# Reading a minibinder interface on a DUF2191 protein

A single tyrosine stands among the arginines, acidic residues and nonpolar side chains of a largely helical site on our target, a DUF2191 domain-containing protein from Actinomycetota.

Target sequence: MTTLERELLIHYDREIVQRICSKYGFSPMKALESFIRSQTYAMLRDPELAMTEFSPAGIFDMWEVEQITGDPRDSLYLRRDEVDA

The starting design, a 93-residue minibinder: SDKALDKIFKKVEKVLEKKNVEIDDSDVKSPNSKDPDFKDVIDELVDAAFDALEDVDNKETIKKKVKKFLKKGQANLMVVLLYLNVDAIDLIQ

Predicted complex (target, then binder):
Amino acid sequence: MTTLERELLIHYDREIVQRICSKYGFSPMKALESFIRSQTYAMLRDPELAMTEFSPAGIFDMWEVEQITGDPRDSLYLRRDEVDA
Amino acid sequence: SDKALDKIFKKVEKVLEKKNVEIDDSDVKSPNSKDPDFKDVIDELVDAAFDALEDVDNKETIKKKVKKFLKKGQANLMVVLLYLNVDAIDLIQ
């Protein structure tokens, strides 16, 4: 992984953590750990899924859906024909 | 997600407790540390994360590069923790 790719992923990660803190009131450490342990995070890191083509809002929606259903793939962002599913 | 992540978090948490540091709101809003002594914490966090990993090819070389990169960028605690989890996932895969 190149330095640029690592910086891009960290930017996404920080944005998601910020959204978790803002919307749900998690402490920063709880938000960080909850995100890193998620299937959403694992999908974001998988180069074959090309998830960095989704907006941070889309990735955050996947994380939110995962908290509700247990499966980030239930997100409407992934169920549209225009999404890489 | 798996045993490797649990080992990394366990080791990293021990360092955070020892150094009495935690992520706060300023770490969330900015990527940079304002603490001039934070580079020593970076060394310990990187060492702990890589110590949790087994059978990593070129471990010492990679570890030195990660330390240099994070220190050059004056990375704060949140950036360090996110960066280490990115590298750990790559090494596992």
């Amino acid at each position: 992984m190149t330095t640029l790719e690592r910086e891009l992923l960290i930017h996404y990660d920080r944005e998601i953590v910020q959204r978790i803190c803002s919307k749900y009131g998690f402490s920063p450490m709880k938000a960080l750990e909850s995100f890193i342990r998620s299937q959403t995070y694992a999908m974001l890191r998988d180069p074959e899924l090309a998830m960095t083509e989704f907006s941070p809002a889309g990735i955050f929606d996947m994380w939110e859906v995962e908290q509700i259903t247990g499966d980030p793939r239930d997100s409407l962002y992934l169920r549209r024909d225009e999404v890489d599913a | 997600s798996d045993k490797a992540l649990d080992k990394i978090f366990k080791k990293v948490e021990k360092v955070l407790e020892k150094k009495n540091v935690e992520i706060d709101d300023s770490d969330v809003k900015s990527p940079n540390s304002k603490d001039p002594d934070f580079k020593d914490v970076i060394d310990e966090l990187v060492d702990a994360a890589f110590d949790a990993l087994e059978d990593v090819d070129n471990k010492e070389t990679i570890k030195k590069k990660v330390k240099k990169f994070l220190k050059k960028g004056q990375a704060n605690l949140m950036v360090v923790l996110l960066y280490l989890n990115v590298d750990a996932i790559d090494l596992i895969q």

All complexes here are models, and every binding outcome is a prediction drawn from them rather than a measurement. Each trial makes substitutions in the binder and is compared with the parent sequence, the best design up to that point.

## Trial 1: D2Q and V86S

Binder Asp2, in helix 1, has no stable contact, while Val86, in helix 5, grazes target Met1, Arg6, Asp13, Tyr41 and Arg45. When the pair is modeled, the complex is stabilized, and both substitutions carry forward.

Gln2 hydrogen-bonds to target Arg37, and Ser86 brushes Tyr41 and Arg45. The new bond may help, as may a small polar side chain in charged surroundings.

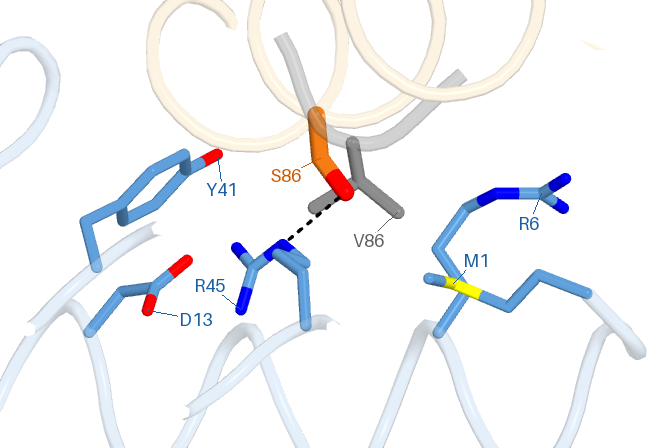
V86S near target Met1, Arg6, Asp13, Tyr41 and Arg45, with the old side chain gray, the new one orange and target residues blue. Here and below, any dashes link polar atoms that lie close in one sampled model; only those that persist from model to model count as bonds in the text.

## Trial 2: N76Y, L82F and D87I

Binder Asn76 is a loop residue without a steady partner. In helix 5, Leu82 packs against target Asp13, Arg14, Leu32 and Ile36, and Asp87 forms a salt bridge with Arg6. These substitutions likely give a far better binder, which becomes the parent sequence.

Phe82 gives up target Ile36 but reaches Ile10 and Val17, and Tyr76 skims Arg14. Ile87 rests against Arg6, which now also hydrogen-bonds to binder Ser86. Extra packing and hydrogen bonding plausibly outweigh the lost salt bridge, though no single substitution can take the credit.

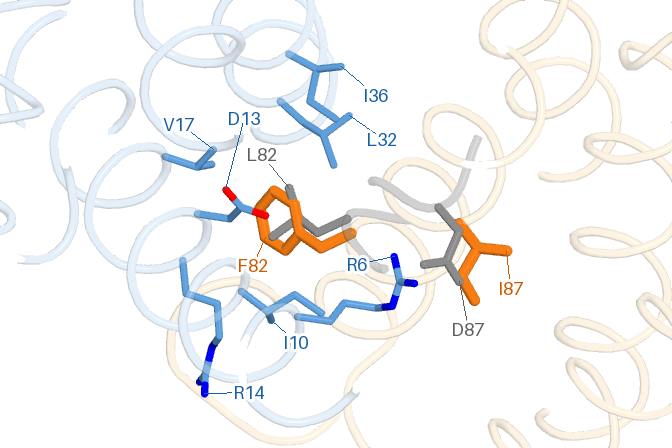
L82F and D87I among target Arg6, Ile10, Asp13, Arg14, Val17, Leu32 and Ile36.

## Trial 3: V28D and N85K

Binder Val28, in helix 2, lies against target Gln18 and Pro28, and Asn85, in helix 5, against Ile36. These substitutions are expected to weaken the complex, so the parent sequence stays.

Lys85 adds a salt bridge to target Asp13 and a hydrogen bond to Tyr41, but Asp28 holds no steady contact. New polar bonds apparently need not repay lost packing, and placing charges at an interface costs them favorable contact with water.

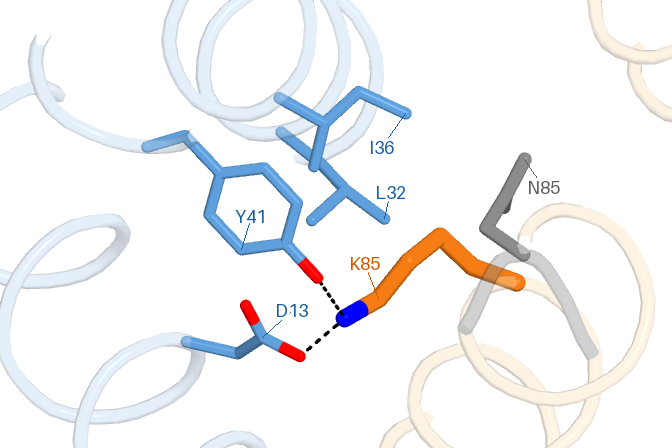
N85K with target Asp13, Leu32, Ile36 and Tyr41.

## Trial 4: K29Y and Y83H

Binder Lys29, in helix 2, just reaches target Arg14 and Gln18, while Tyr83, in helix 5, packs against Arg6 and Ile10. The pair leaves the predicted hold on the target much looser and is dropped.

No reliable binding arrangement emerges, so there are no new contacts to read. Histidine may cover Tyr83's patch poorly, but Tyr29 could also be responsible.

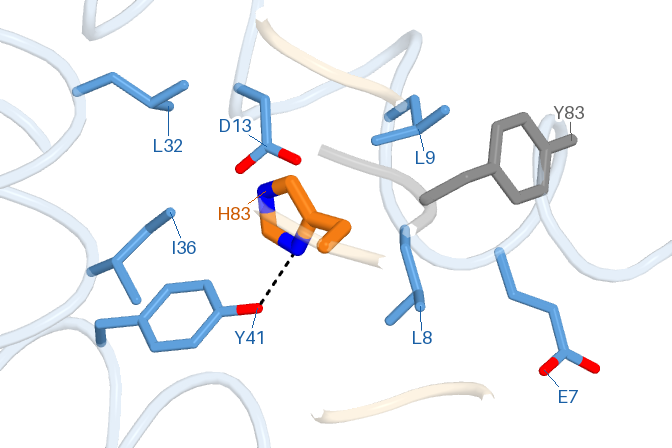
Y83H with target residues including Glu7, Asp13, Leu32, Ile36 and Tyr41.

## Trial 5: F9M, E13D and K29D

In binder helix 1, Phe9 contacts target Glu33, Ile36 and Arg37, and Glu13 touches Met29 near the like-charged Glu33. Binder Lys29 remains peripheral. Given these three substitutions, the model expects greatly diminished binding, and none is kept.

The binder's placement becomes uncertain. One possible cause is the exchange of a broad, rigid ring at position 9 for flexible methionine.

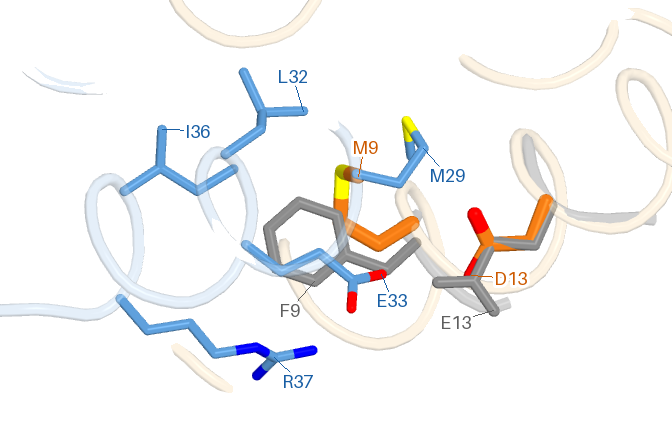
F9M and E13D near target Met29, Leu32, Glu33, Ile36 and Arg37.

## Trial 6: D25E and Y83E

Binder Asp25, in helix 2, grazes target Cys21 and Pro28, and Tyr83 covers Arg6 and Ile10. If both become glutamate, the predicted verdict is severe impairment, so the parent sequence stands.

Glu25 only brushes target Pro28. Glu83 gains a salt bridge to Arg6 but abandons Ile10, and binder Phe82 loses Ile10 and Arg14. Charge pairing seems a poor replacement for packing over this isoleucine.

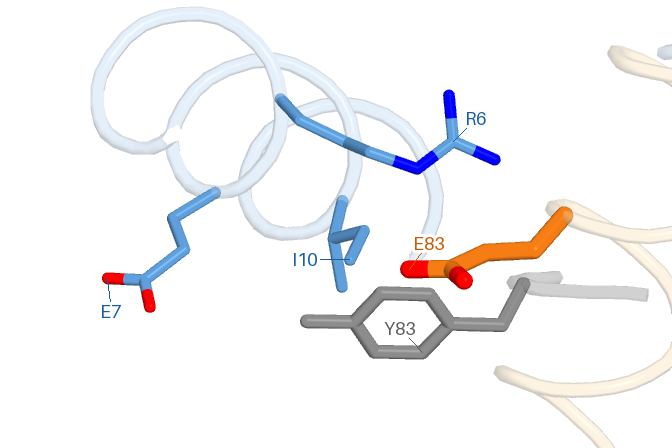
Y83E beside target Arg6, Glu7 and Ile10.

## Trial 7: N85T and I89V

In binder helix 5, Asn85 meets target Ile36, and Ile89 lies against Tyr41 and Arg45. When both substitutions are modeled, the complex is stabilized, giving a new parent sequence.

Val89 keeps both partners, while Thr85 lightly touches target Leu32 and Ile36. In helix 1, binder Leu5 gains Arg37 and Phe9 trades Arg37 for Met29. Compact side chains may let the helices settle better, though the contacts offer no clear explanation.

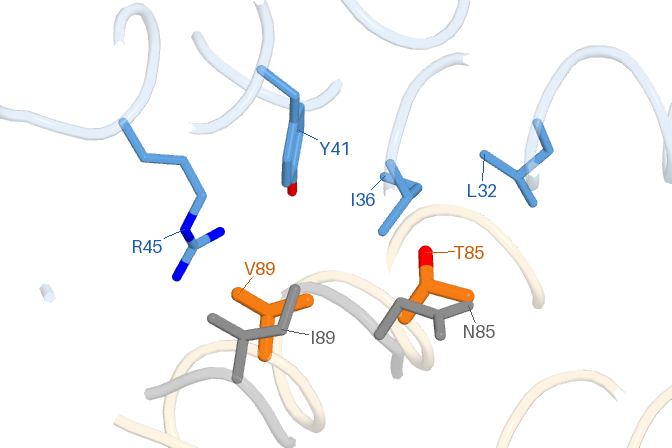
I89V and N85T with target Leu32, Ile36, Tyr41 and Arg45.

## Trial 8: D6N, F82R and Y83W

Binder Asp6, in helix 1, pairs with target Arg37 close to Glu33. Phe82 sits among target Ile10, Asp13, Arg14, Val17 and Leu32, and Tyr83 against Arg6 and Ile10. This trio likely makes a far poorer binder and is discarded.

The model finds no dependable complex. Removing a salt bridge, putting a charge among nonpolar residues and enlarging a packed ring could each contribute.

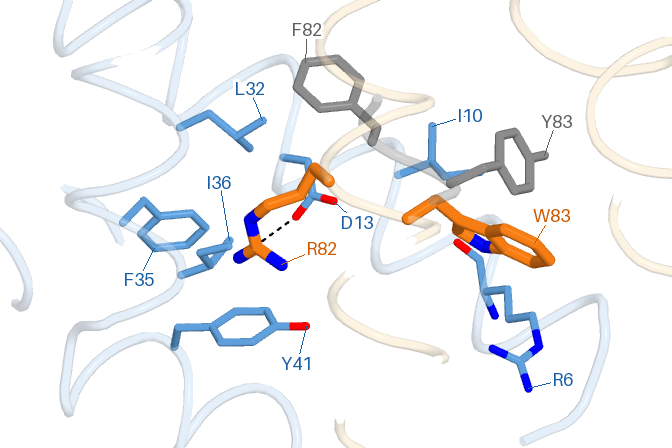
F82R and Y83W with target Arg6, Ile10, Asp13, Leu32, Phe35, Ile36 and Tyr41.

## Trial 9: Q2W and D6W

Binder Gln2 hydrogen-bonds to the backbone of target Arg37, and Asp6 forms a salt bridge with its side chain. Note that two tryptophans here are expected to weaken the complex, and neither is retained.

Trp2 leans on target Arg37, Trp6 scarcely reaches Glu33, and binder Leu5 loses Ile36 and Arg37. Bulk apparently cannot replace the polar bonds around this arginine.

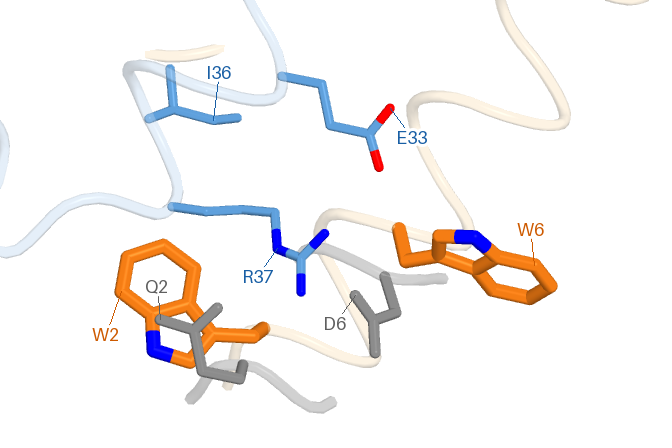
Q2W and D6W near target Glu33, Ile36 and Arg37.

## Trial 10: E13D, I23L and K29T

Binder Glu13 sits near the like-charged target Glu33, the loop residue Ile23 touches Met29, and binder Lys29 now has no steady partner. The substitutions leave the predicted hold tighter, and all three enter the parent sequence.

Leu23 spans target Pro28 and Met29, Thr29 packs against Gln18, and binder Val28 gains Pro28. This added packing is a likely reason, since binder Asp13 still faces a like charge. Its tolerance here also shifts suspicion in trial 5 toward F9M or K29D.

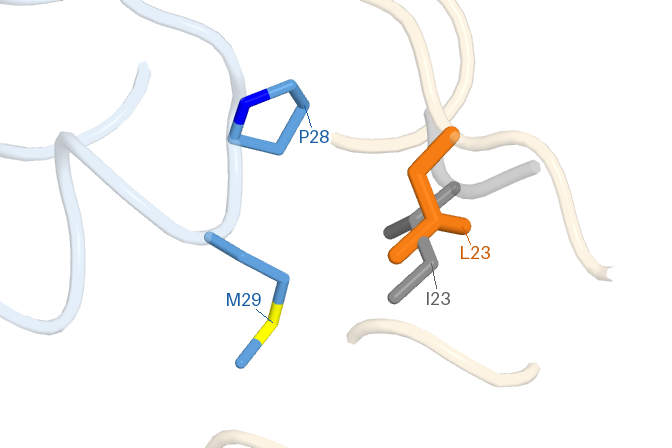
I23L beside target Pro28 and Met29.

## Trial 11: K19H and D24T

Binder Lys19, in helix 1, has no lasting target contact, and the loop residue Asp24 grazes target Pro28. Given these substitutions, the model expects essentially unaltered binding, so the parent sequence stays.

His19 and Thr24 repeat the old pattern, suggesting that both positions are too peripheral to matter much.

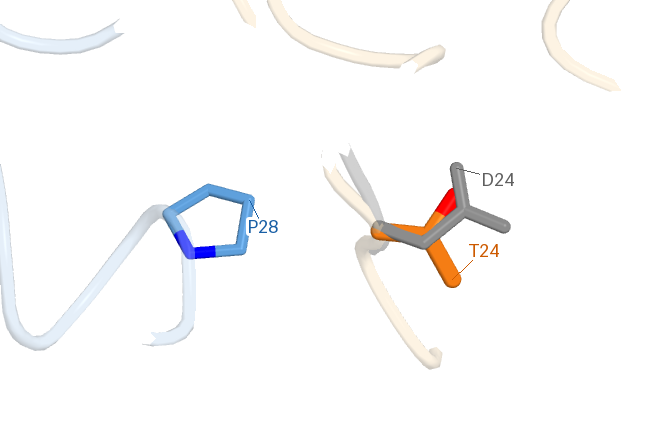
D24T near target Pro28.

## Trial 12: I42V and E60K

Neither binder Ile42, in helix 3, nor Glu60, in helix 4, steadily touches the target. If both substitutions are introduced, the predicted verdict is no real change, and they are not adopted.

The new residues also make no steady contact, which probably explains why even a charge reversal passes unnoticed.

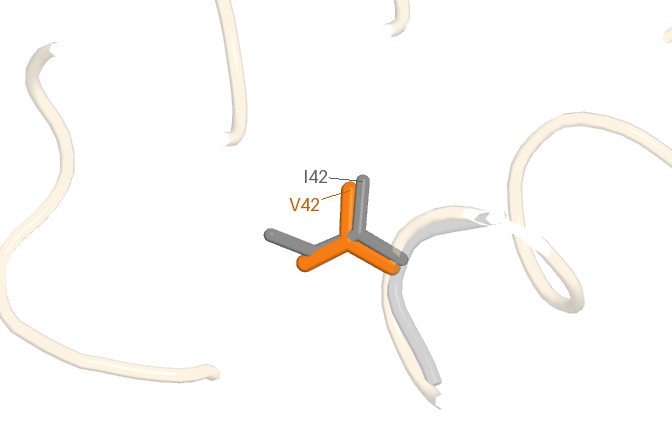
I42V, with no target residue close enough to be drawn.

## Trial 13: L5K and F82W

Binder Leu5, in helix 1, packs against target Ile36 and Arg37, while Phe82 occupies the patch around Ile10, Val17 and Leu32. When the pair is modeled, the complex is strongly destabilized, and the parent sequence remains.

No trustworthy arrangement results. Lys5 would bring positive charge toward target Arg37, and tryptophan may be too large for position 82. Either could suffice.

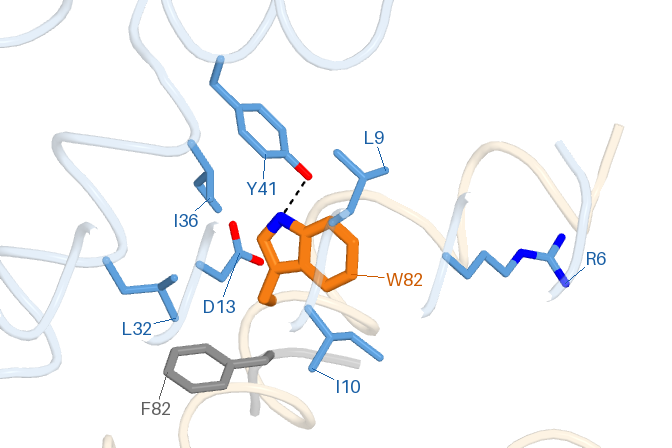
F82W with target residues including Ile10, Asp13, Leu32, Ile36 and Tyr41.

## Trial 14: D25V and S26A

In binder helix 2, Asp25 skims target Cys21, Phe26 and Pro28, and Ser26 has no steady partner. The variant is likely on par with the parent sequence and is set aside.

Val25 packs against target Cys21, while Ala26 stays unengaged. A small nonpolar contact at the rim seems to add little.

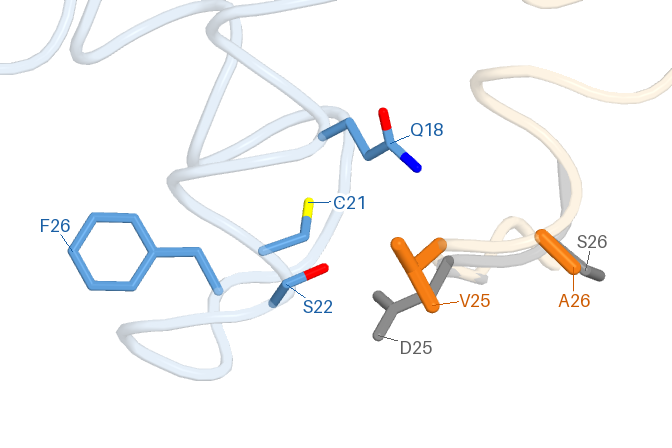
D25V and S26A near target Gln18, Cys21, Ser22 and Phe26.

## Trial 15: Y83M and D90F

Binder Tyr83 packs against target Arg6 and Ile10 and now hydrogen-bonds to Glu7. Asp90, also in helix 5, forms salt bridges with Arg6 and Arg45. These substitutions are expected to weaken the complex greatly and are not kept.

The model cannot place the binder with confidence. Methionine lacks the tyrosine's ring and hydroxyl, and phenylalanine cannot form salt bridges, so both are plausible causes.

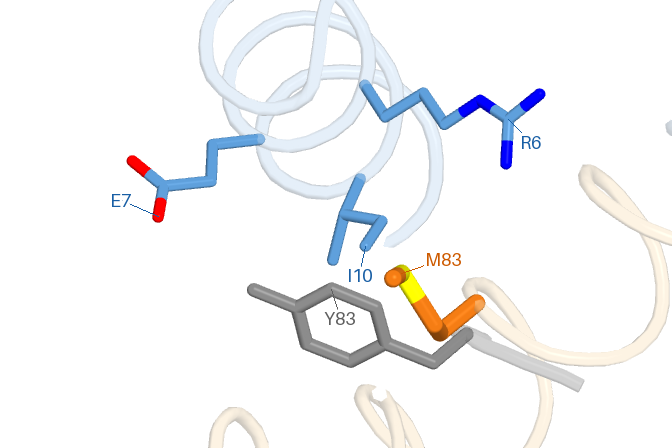
Y83M with target Arg6, Glu7 and Ile10.

## Trial 16: M78V and T85V

In binder helix 5, Met78 rests on target Pro28, and Thr85 lightly touches Leu32 and Ile36. Two valines leave the predicted hold much looser, so the parent sequence stands.

Val78 contacts target Arg14 instead, and Val85 packs against Ile36. Meanwhile binder Phe82 loses Arg14 and Val89 loses Tyr41. Helix 5 may sit differently, though these shifts do not clearly explain so large a loss.

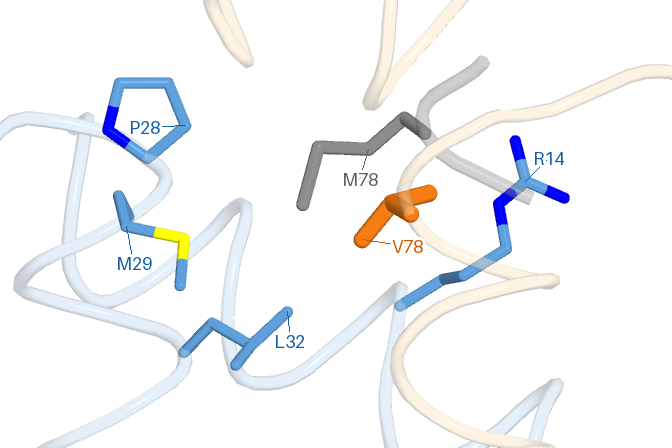
M78V with target Arg14, Pro28, Met29 and Leu32.

## Trial 17: F82L and D90E

Binder Phe82 contacts target Ile10, Asp13, Arg14, Val17 and Leu32, and Asp90 bridges Arg6 and Arg45. Given this pair, the model expects about the same binding, and the parent sequence is retained.

Leu82 keeps every partner except target Val17, which binder Met78 picks up. Glu90 loses Arg45 but keeps Arg6 and hydrogen-bonds to the Met1 backbone. Preserving each position's chemical character seems sufficient, which also cautions against crediting trial 2 to Phe82 alone.

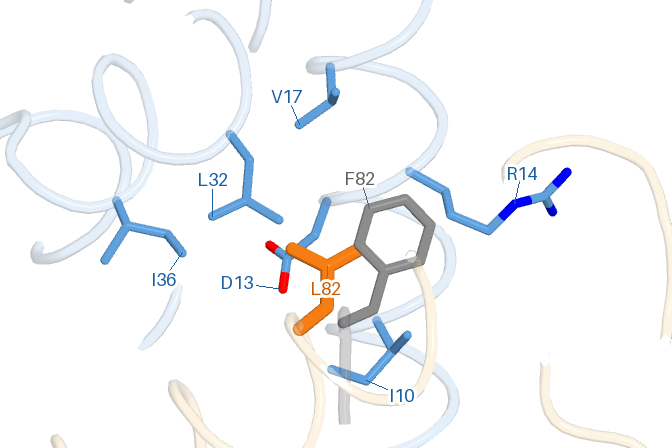
F82L among target Ile10, Asp13, Arg14, Val17, Leu32 and Ile36.

## Trial 18: F9D, D13W and D24A

Binder Phe9 packs against target Met29, Leu32, Glu33 and Ile36. Binder Asp13 lies near Glu33, and Asp24 brushes Pro28. If these substitutions are introduced, the predicted verdict is severe impairment, and they are dropped.

No convincing complex forms. Asp9 would put a negative charge on a mostly nonpolar patch beside target Glu33, a likely problem, although bulky Trp13 may contribute.

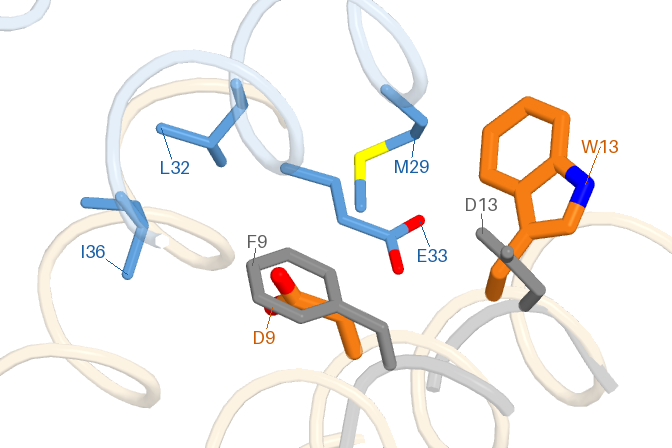
F9D and D13W near target Met29, Leu32, Glu33 and Ile36, with the variant laid onto the earlier design's pose.

## What the target wants from a binder

The best design comes from trial 10 and combines the substitutions of trials 1, 2, 7 and 10. Its interface is modeled with confidence, and it is predicted to bind far better than the start.

Final sequence: SQKALDKIFKKVDKVLEKKNVELDDSDVTSPNSKDPDFKDVIDELVDAAFDALEDVDNKETIKKKVKKFLKKGQAYLMVVLFYLTSIAVDLIQ

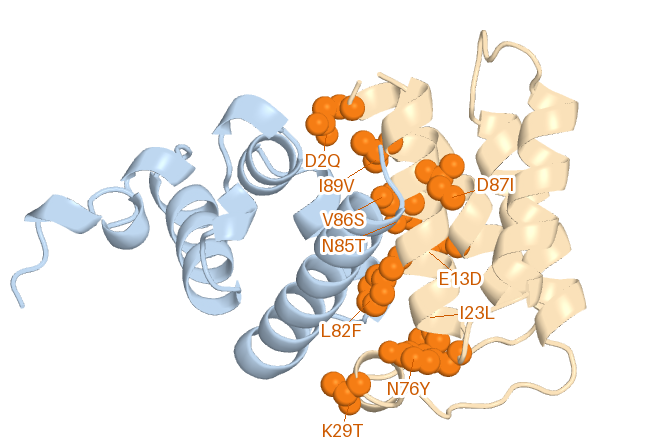
The final complex, with the target pale blue, the binder pale orange and side chains that differ from the start as orange spheres.

The predictions favor nonpolar packing at the center. Binder position 82 suits phenylalanine or leucine against target Ile10 and Leu32, and Phe9 and Leu5 cover the surface around target Ile36. Tyr83 combines packing on target Arg6 and Ile10 with a hydrogen bond to Glu7. Every variant replacing Phe9 or Tyr83 fares much worse in the models, though each carries other substitutions too. Binder Leu23, Val28 and Met78 extend the packing around target Pro28.

Around the target's arginines, the predictions favor polar partners: binder Gln2 and Asp6 for Arg37, and Ser86 with an acidic residue at 90 for Arg6 and Arg45. Compact Thr85 and Val89 suit the same helix as that second pair.

The models argue against charged residues at packing positions, tryptophans at these close contacts, and trading nonpolar packing for a salt bridge. Substitutions at the rim or away from the target, such as those in trials 11, 12 and 14, offer little predicted gain.